# Minibinder substitutions against a cytosolic fatty-acid binding protein

The target is a cytosolic fatty-acid binding proteins domain-containing protein from Amniota.

Target sequence: SIMIKPFLGTWKLVSSENFDEYMKELGVSVAVQNLAGSAKPRIIISADGDKVSIKTESTFKNSEISFKIGEEFDETTIDNRKVKSIVTLDGGSMIHVQKWLGKETTIKRKIVDGKMAVEYIMNNVVSTGVYEKV

Starting binder sequence: MTLVEHLEALLKAKNQNEMADALLGVMKLLDAHGPDPGSRKYFDQAMNHFLDISSAAGAGDKKAMKKLKKKMDAVARKMIAYVRRKNQ

Modelled complex:
């Protein structure tokens, strides 16, 4: 879909808010929170046909997921959760839902004024990261 | 502190917080100077063992924690040797 074109490219983190509280809500240990919270990730989003790939590169840890919009897939998250994931497009946003052990977290990505705003949502906790195209 | 000094602190670490502090020190130096592929490889291995240690701690699996700490220490020693050889 042409809806994913604005997301394609390499994105560098330029601001982050409340990520420590998001990690706490996920149940990530304080020790891991300190390491992950110090990382400045780069996100690389690409597409090959109907397959979308999202790479996250940081000194903390590198990861890559590949998926088709609307199709559930298995994911091992950067914090080592084994989840069932689905990514959909809704109103110009890319919505990534992760489910595991009766729990759910959502990662929403949208383009605002040429930057990628990423919201990490767990229960009533919201964290925001803003990325600029490199 | 040098990269070797942080890795030595990792070897001496007695709990998860001390392990994380040492790994953070390594991480900041690798961020500042851009890691070469060998340093990246060893750091990735050490970090993966630490994440498994954290998971084992959450499960109360002390036997797994001890085994994983030994694996992480072995990687740290390899990384120290690599860094020293690279600097010759």
């Amino acid at each position: 879909s042409i809806m994913i074109k604005p997301f394609l490219g390499t994105w560098k983190l330029v601001s982050s808010e409340n990520f420590d509280e998001y990690m706490k809500e996920l149940g990530v240990s304080v020790a891991v929170q300190n390491l992950a919270g110090s990382a400045k990730p780069r996100i690389i989003i690409s597409a090959d046909g109907d397959k979308v790939s999202i790479k996250t590169e940081s000194t903390f840890k590198n990861s890559e997921i590949s998926f088709k919009i609307g199709e559930e897939f298995d994911e091992t998250t950067i914090d080592n959760r084994k989840v069932k994931s689905i990514v959909t497009l809704d109103g110009g946003s890319m919505i990534h839902v992760q489910k595991w052990l009766g729990k759910e977290t959502t990662i929403k990505r949208k383009i605002v004024d040429g930057k990628m705003a990423v919201e990490y949502i767990m229960n009533n906790v919201v964290s925001t990261g803003v990325y600029e195209k490199v | 502190m040098t990269l070797v000094e942080h890795l030595e602190a990792l070897l001496k670490a007695k709990n998860q917080n001390e392990m994380a502090d040492a790994l953070l020190g390594v991480m900041k130096l690798l961020d500042a100077h851009g890691p070469d592929p060998g340093s990246r490889k060893y750091f990735d291995q050490a970090m993966n063992h630490f994440l498994d240690i954290s998971s084992a701690a959450g499960a109360g699996d002390k036997k797994a924690m001890k085994k994983l700490k030994k694996k992480m220490d072995a990687v740290a020693r390899k990384m120290i040797a690599y860094v020293r050889r690279k600097n010759q």

Every structure and change in binding described here is computed, not measured.

## Step 1: M27L and D31N

M27L and D31N, in binder helix 2, are predicted to be severely damaging relative to the starting design, which remains the reference. M27 reaches target S38, T59 and F60, while the shorter leucine meets only T59. N31 lacks the aspartate's hydrogen bond to target T59. Binder R40 also loses its bonds to the target backbone and binder L23 leaves target L35, suggesting that the whole patch loosens.

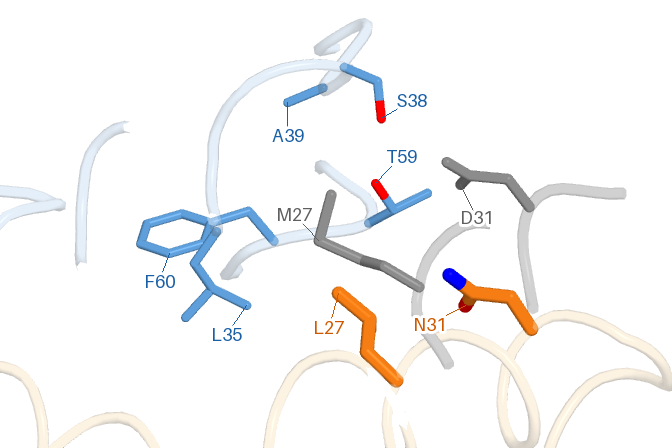
M27L and D31N near target L35, S38, T59 and F60, with old side chains gray, new ones orange and target residues blue. Here and below, any dashes link polar atoms that lie close in one sampled model; only those that persist from model to model count as bonds in the text.

## Step 2: N48H

N48H, in helix 3, comes out behind in the prediction and is dropped. Asparagine grazes target K61 and histidine grazes target N80, contacts too faint to explain the loss.

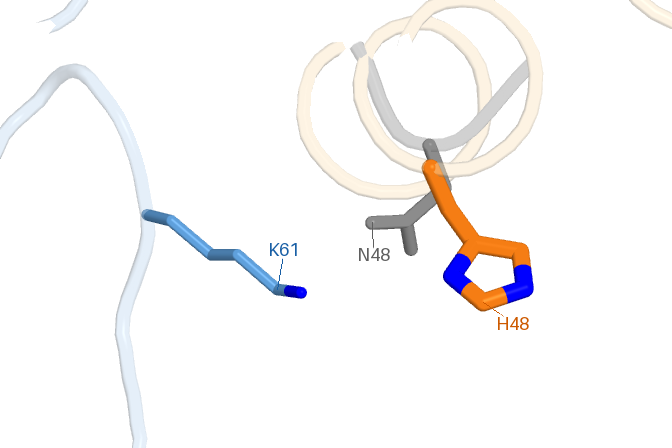
N48H beside target K61.

## Step 3: L51D and S54N

The prediction puts the helix 3 pair L51D and S54N far behind the reference. L51 nestles against target V32, F60 and N80, and aspartate trades this for a salt bridge with target K61. Hydrogen bonds from binder position 54 to target S29 and from binder D52 to target N80 also disappear. An ion pair may be poor compensation for hydrophobic packing, though either substitution could contribute.

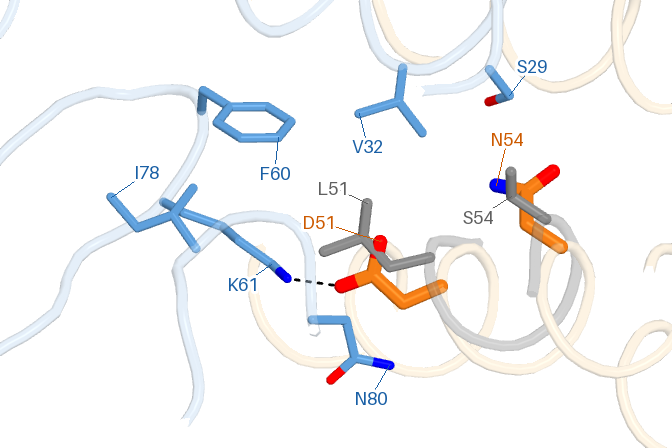
L51D and S54N with target S29, V32, F60, K61 and N80.

## Step 4: L51N

On its own, L51N is predicted to be highly damaging, so leucine stays. The asparagine cannot be placed reliably, but a polar amide is probably ill suited to the nonpolar surface of target V32 and F60.

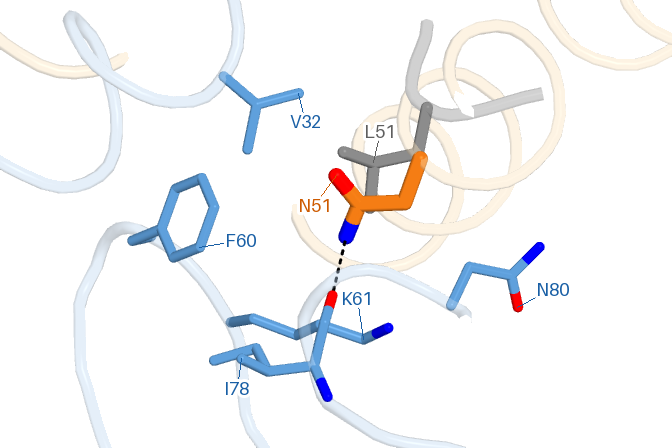
L51N among target V32, F60, K61 and N80.

## Step 5: Q16I, L24H and N48W

Together, Q16I and L24H in helix 2 and N48W in helix 3 come out behind in the prediction. Position 16 remains marginal, H24 still meets target L35, and W48 spreads over target K61, T76 and N80. Placing a polar histidine against leucine may cost more than the tryptophan adds, but the effects are not separated.

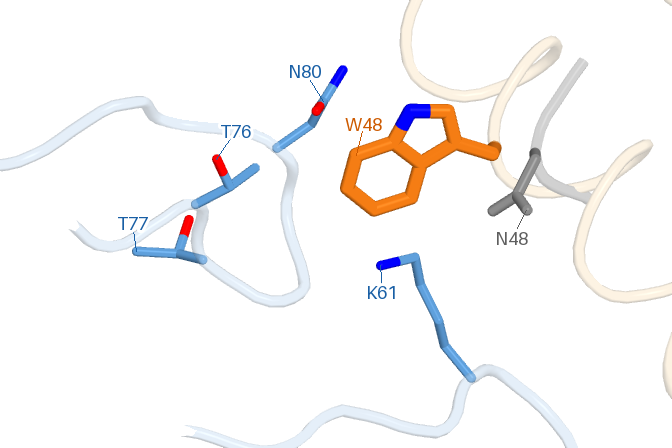
N48W with target K61, T76 and N80.

## Step 6: Q16E

Q16E is predicted to be advantageous and enters the reference. Where glutamine only skims target S29 and A31, glutamate hydrogen-bonds to S29 and rests against A31. The side chains are similar in size, so the gain plausibly comes from the carboxylate being a stronger acceptor for the serine hydroxyl.

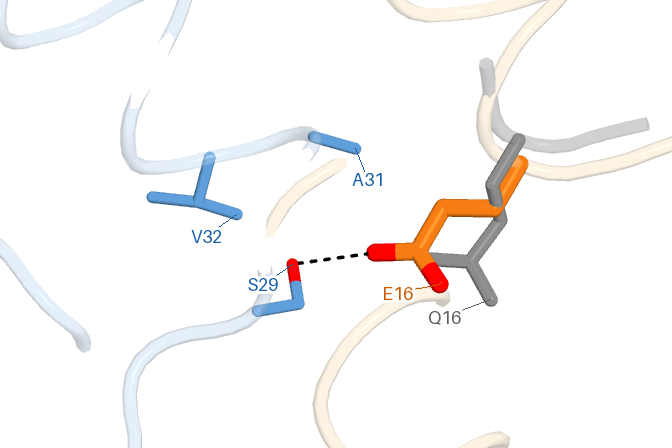
Q16E beside target S29, A31 and V32.

## Step 7: A20W and F43L

A20W in helix 2 with F43L in helix 3 falls far behind in the prediction. In the reference, A20 fits against target A31 and L35, and F43 lies on target T59. Neither replacement has a dependable modelled position. Tryptophan may crowd the target helix, but the contacts cannot establish this.

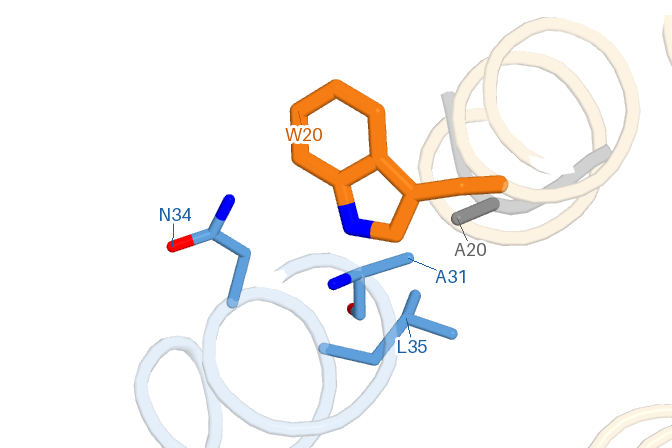
A20W facing target A31, N34 and L35.

## Step 8: L24M and S55L

L24M and S55L come out ahead in the prediction, and both are carried forward. M24 keeps the contact with target L35 and extends to S38. On helix 3, L55 lies against target N80 and R81, where serine has no lasting partner. The backbone of binder N48 also bonds to target N80, and binder L51 reaches target D79. Broader packing probably helps, although neither substitution can be credited alone.

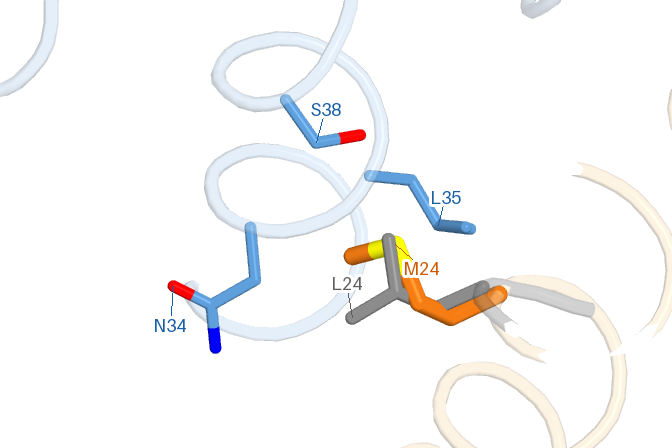
L24M near target N34, L35 and S38.

## Step 9: A20Y and S54D

A20Y with S54D is predicted to be damaging, and the reference stands. Y20 adds contact with target N34, while D54 keeps the bond to target S29 and touches V32. However, binder E16 loses both target S29 and A31. The ring may displace it, or the two carboxylates may repel each other near the same serine.

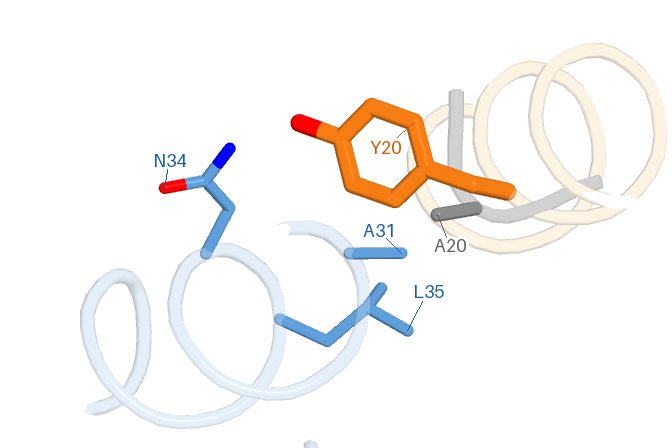
A20Y against target A31, N34 and L35.

## Step 10: M24T, M27Y and R40T

Combining M24T, M27Y and R40T leaves the design far behind in the prediction. T24 scarcely reaches target L35, and Y27 gains a hydrogen bond to target S38 but gives up F60. On helix 3, T40 loses the arginine's bonds to the backbone of target S58 and T59. Both threonines seem too short for their sites.

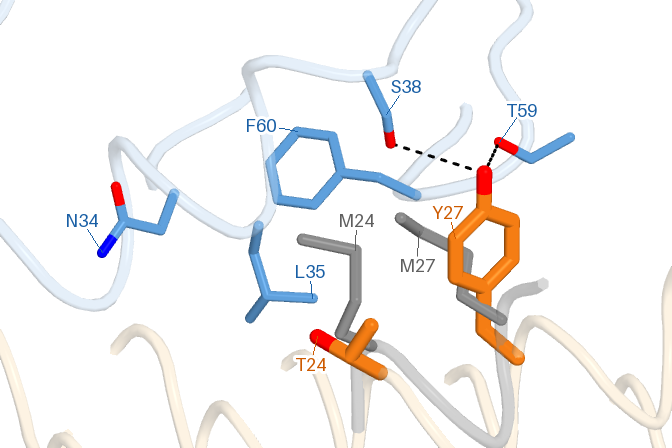
M27Y and M24T with target L35, S38, T59 and F60.

## Step 11: M47Y

M47Y, in helix 3, is predicted to be strongly damaging. Tyrosine retains methionine's contacts with target L35 and F60 and adds K61, while binder M24, R40 and F43 gain contact with target F60. Yet binder E16, M24 and D31 lose their packing against target A31, S38 and T59, respectively. The rigid ring appears to distort a fit that flexible methionine allows.

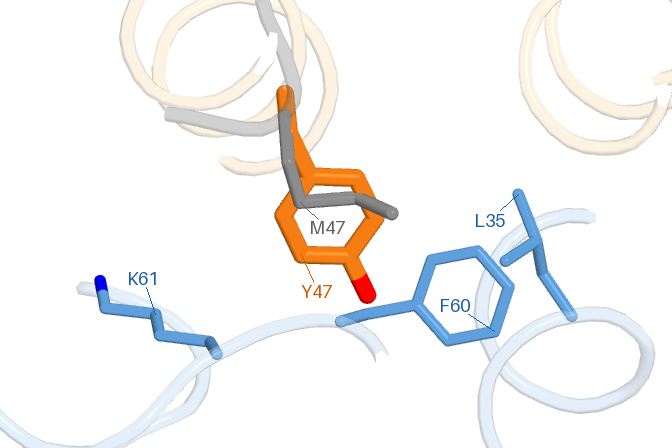
M47Y beside target L35, F60 and K61.

## Step 12: D31P

D31P is predicted to be tolerated, finishing about level with the reference, and is not adopted. In this reference the aspartate leans on target T59 without a hydrogen bond, and proline only brushes it. That packing therefore seems to contribute little.

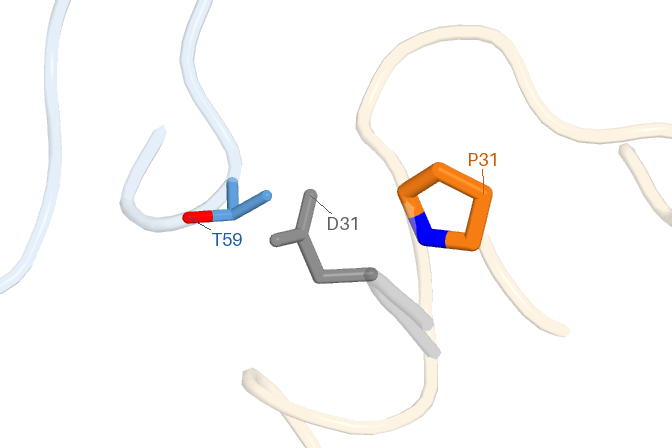
D31P next to target T59.

## Step 13: A20I, D31S and R40N

A20I, D31S and R40N come out far behind in the prediction. I20 still meets target A31 and L35, but the shorter S31 and N40 let go of the target loop around T59. Binder M24, F50 and L51 also lose some packing. Given the tolerance of D31P, losing the arginine or enlarging position 20 is the likelier cause.

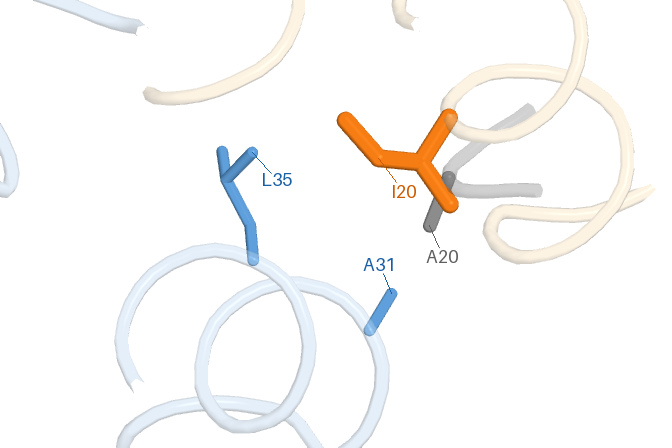
A20I facing target A31 and L35.

## Step 14: L51F

The prediction for L51F is a heavily damaging one. Phenylalanine keeps target V32, K61, D79 and N80 but loses F60, and binder E16 slips off target A31. Hydrophobicity alone appears insufficient here, with leucine's size and branching mattering too.

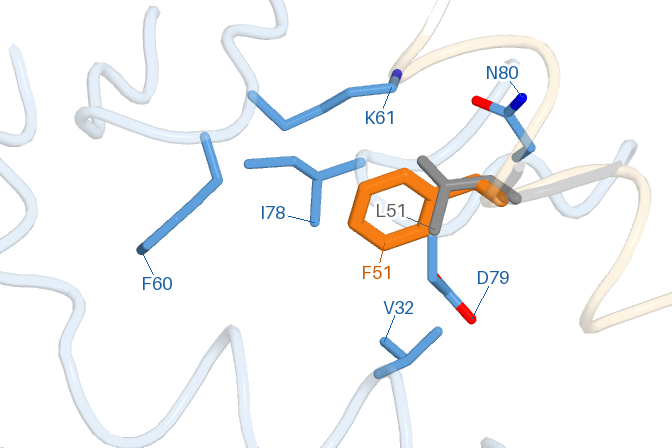
L51F among target V32, F60, K61, D79 and N80.

## Step 15: A20S and L55T

A20S and L55T fall behind the reference in the prediction. S20 preserves alanine's contacts and adds a hydrogen bond to the backbone of target A31. T55, however, no longer reaches target N80 or R81, and the neighbouring contacts that binder N48 and L51 gain in step 8 vanish. This retreat may explain the loss, as may the cost of burying a hydroxyl at position 20.

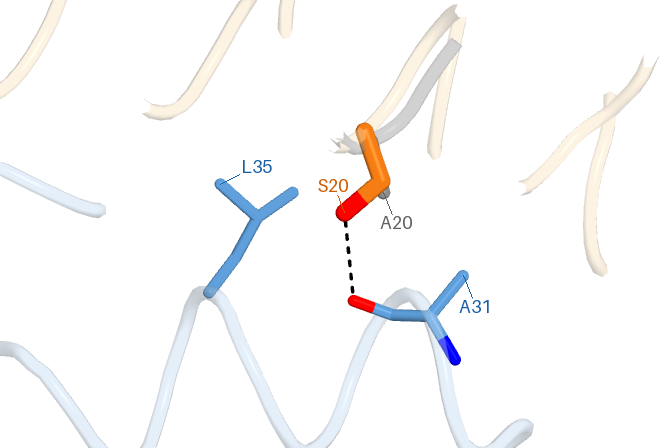
A20S beside target A31 and L35.

## Step 16: A20F, M47L and S54H

As a set, A20F, M47L and S54H are predicted to be very damaging. F20 adds target N34, and H54 forms hydrogen bonds with target G27 and S29 while touching V28 and V32. Against this, L47 loses target L35, binder E16 loses target S29 and A31, and binder M24 leaves target S38. As in step 9, larger residues seem to win contacts at their neighbours' expense.

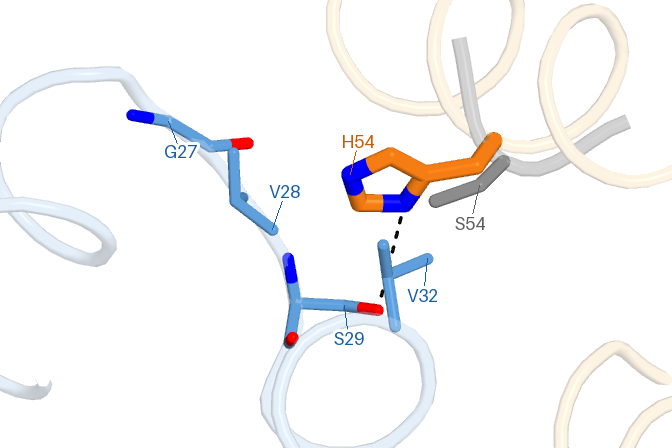
S54H with target G27, V28, S29 and V32.

## Step 17: A13G, M24L and L30F

A13G, M24L and L30F are predicted to be advantageous, and the variant becomes the reference. Position 13, in a binder loop, stays clear of the target, and F30 in helix 2 only grazes target T59. The restored L24 keeps target L35 but not S38, while binder M27 gains target L35 and binder F50 loses target V32. These small shifts do not clearly explain the gain.

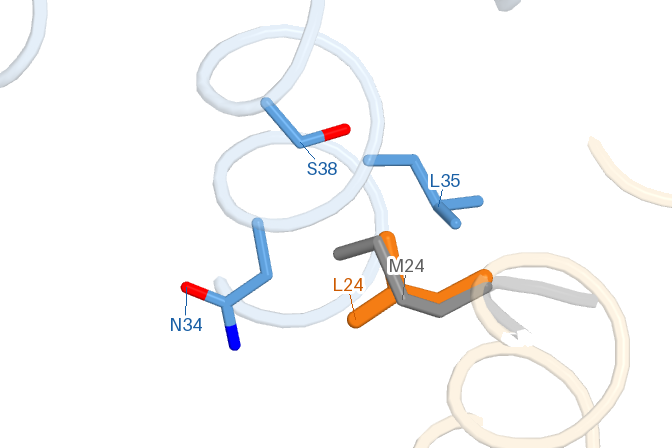
M24L near target N34, L35 and S38.

## Step 18: E16Q, S39D and L55T

With E16Q, S39D and L55T, the design comes out behind in the prediction. Q16 still bonds to target S29 but leaves A31, and binder position 39, in helix 3, engages the target in neither form. T55 again loses target N80 and R81, and binder D31 loses its bond to target T59. The result is consistent with a preference for E16 and L55, without isolating either.

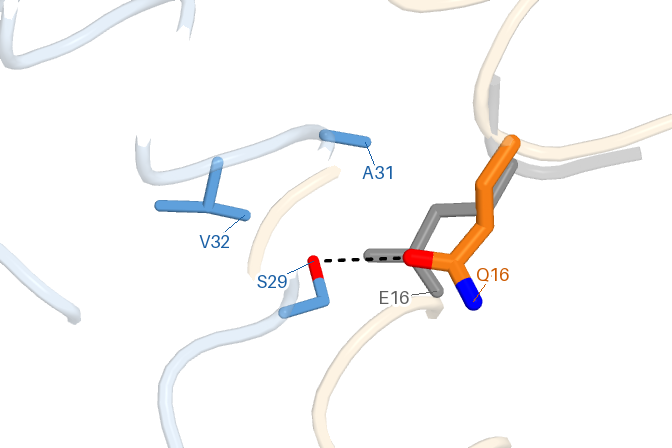
E16Q beside target S29, A31 and V32.

## Step 19: L51N

L51N, applied to the current reference, is again predicted to be severely damaging. Of leucine's contacts with target V32, F60, K61, D79 and N80, asparagine keeps only N80. Binder R40 also loses its bond to target T59, and binder L55 leaves target R81. Leucine probably anchors this region by bridging the target's helix and loops.

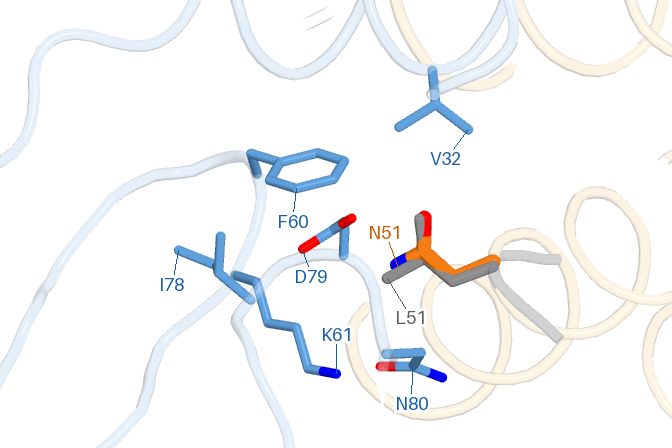
L51N among target V32, F60, K61, D79 and N80.

## The final design: A13G, Q16E, L30F and S55L

The best design overall is the reference from step 17. It comes out far ahead of the start in the prediction, and its interface is modelled with confidence.

Final binder sequence: MTLVEHLEALLKGKNENEMADALLGVMKLFDAHGPDPGSRKYFDQAMNHFLDISLAAGAGDKKAMKKLKKKMDAVARKMIAYVRRKNQ

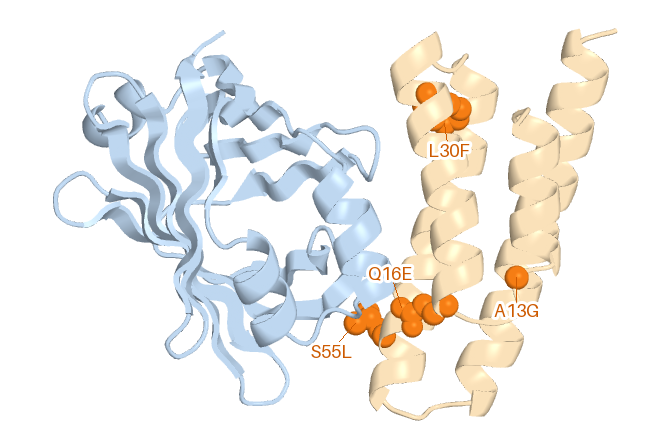
The final complex, with the target pale blue, the binder pale orange and side chains that differ from the start as orange spheres.

## What this target wants from a binder

The predictions favor a closely fitted hydrophobic centre over target A31, V32, L35 and F60. The clearest evidence is for binder L51, where both polar and aromatic replacements fall far behind, and M47, where tyrosine does the same. Binder L23, L24, M27 and F50 complete this surface. Alanine appears best at binder position 20, although its replacements all come with other substitutions.

Around the centre, the predictions favor binder E16 and a small S54 bonding to target S29, a long R40 reaching the backbone of target S58 and T59, and L55 covering target N80 and R81. Of these, only E16 is tested alone. Binder N48 and D52 add hydrogen bonds to target N80, with asparagine preferred over histidine at 48, whereas binder position 31 tolerates proline.

The changes to avoid, on these predictions, are polar side chains in the hydrophobic centre, aromatic rings at binder positions 20, 47 and 51, and shorter residues at 40 and 55. Added contacts are no sign of progress when they displace those already in place.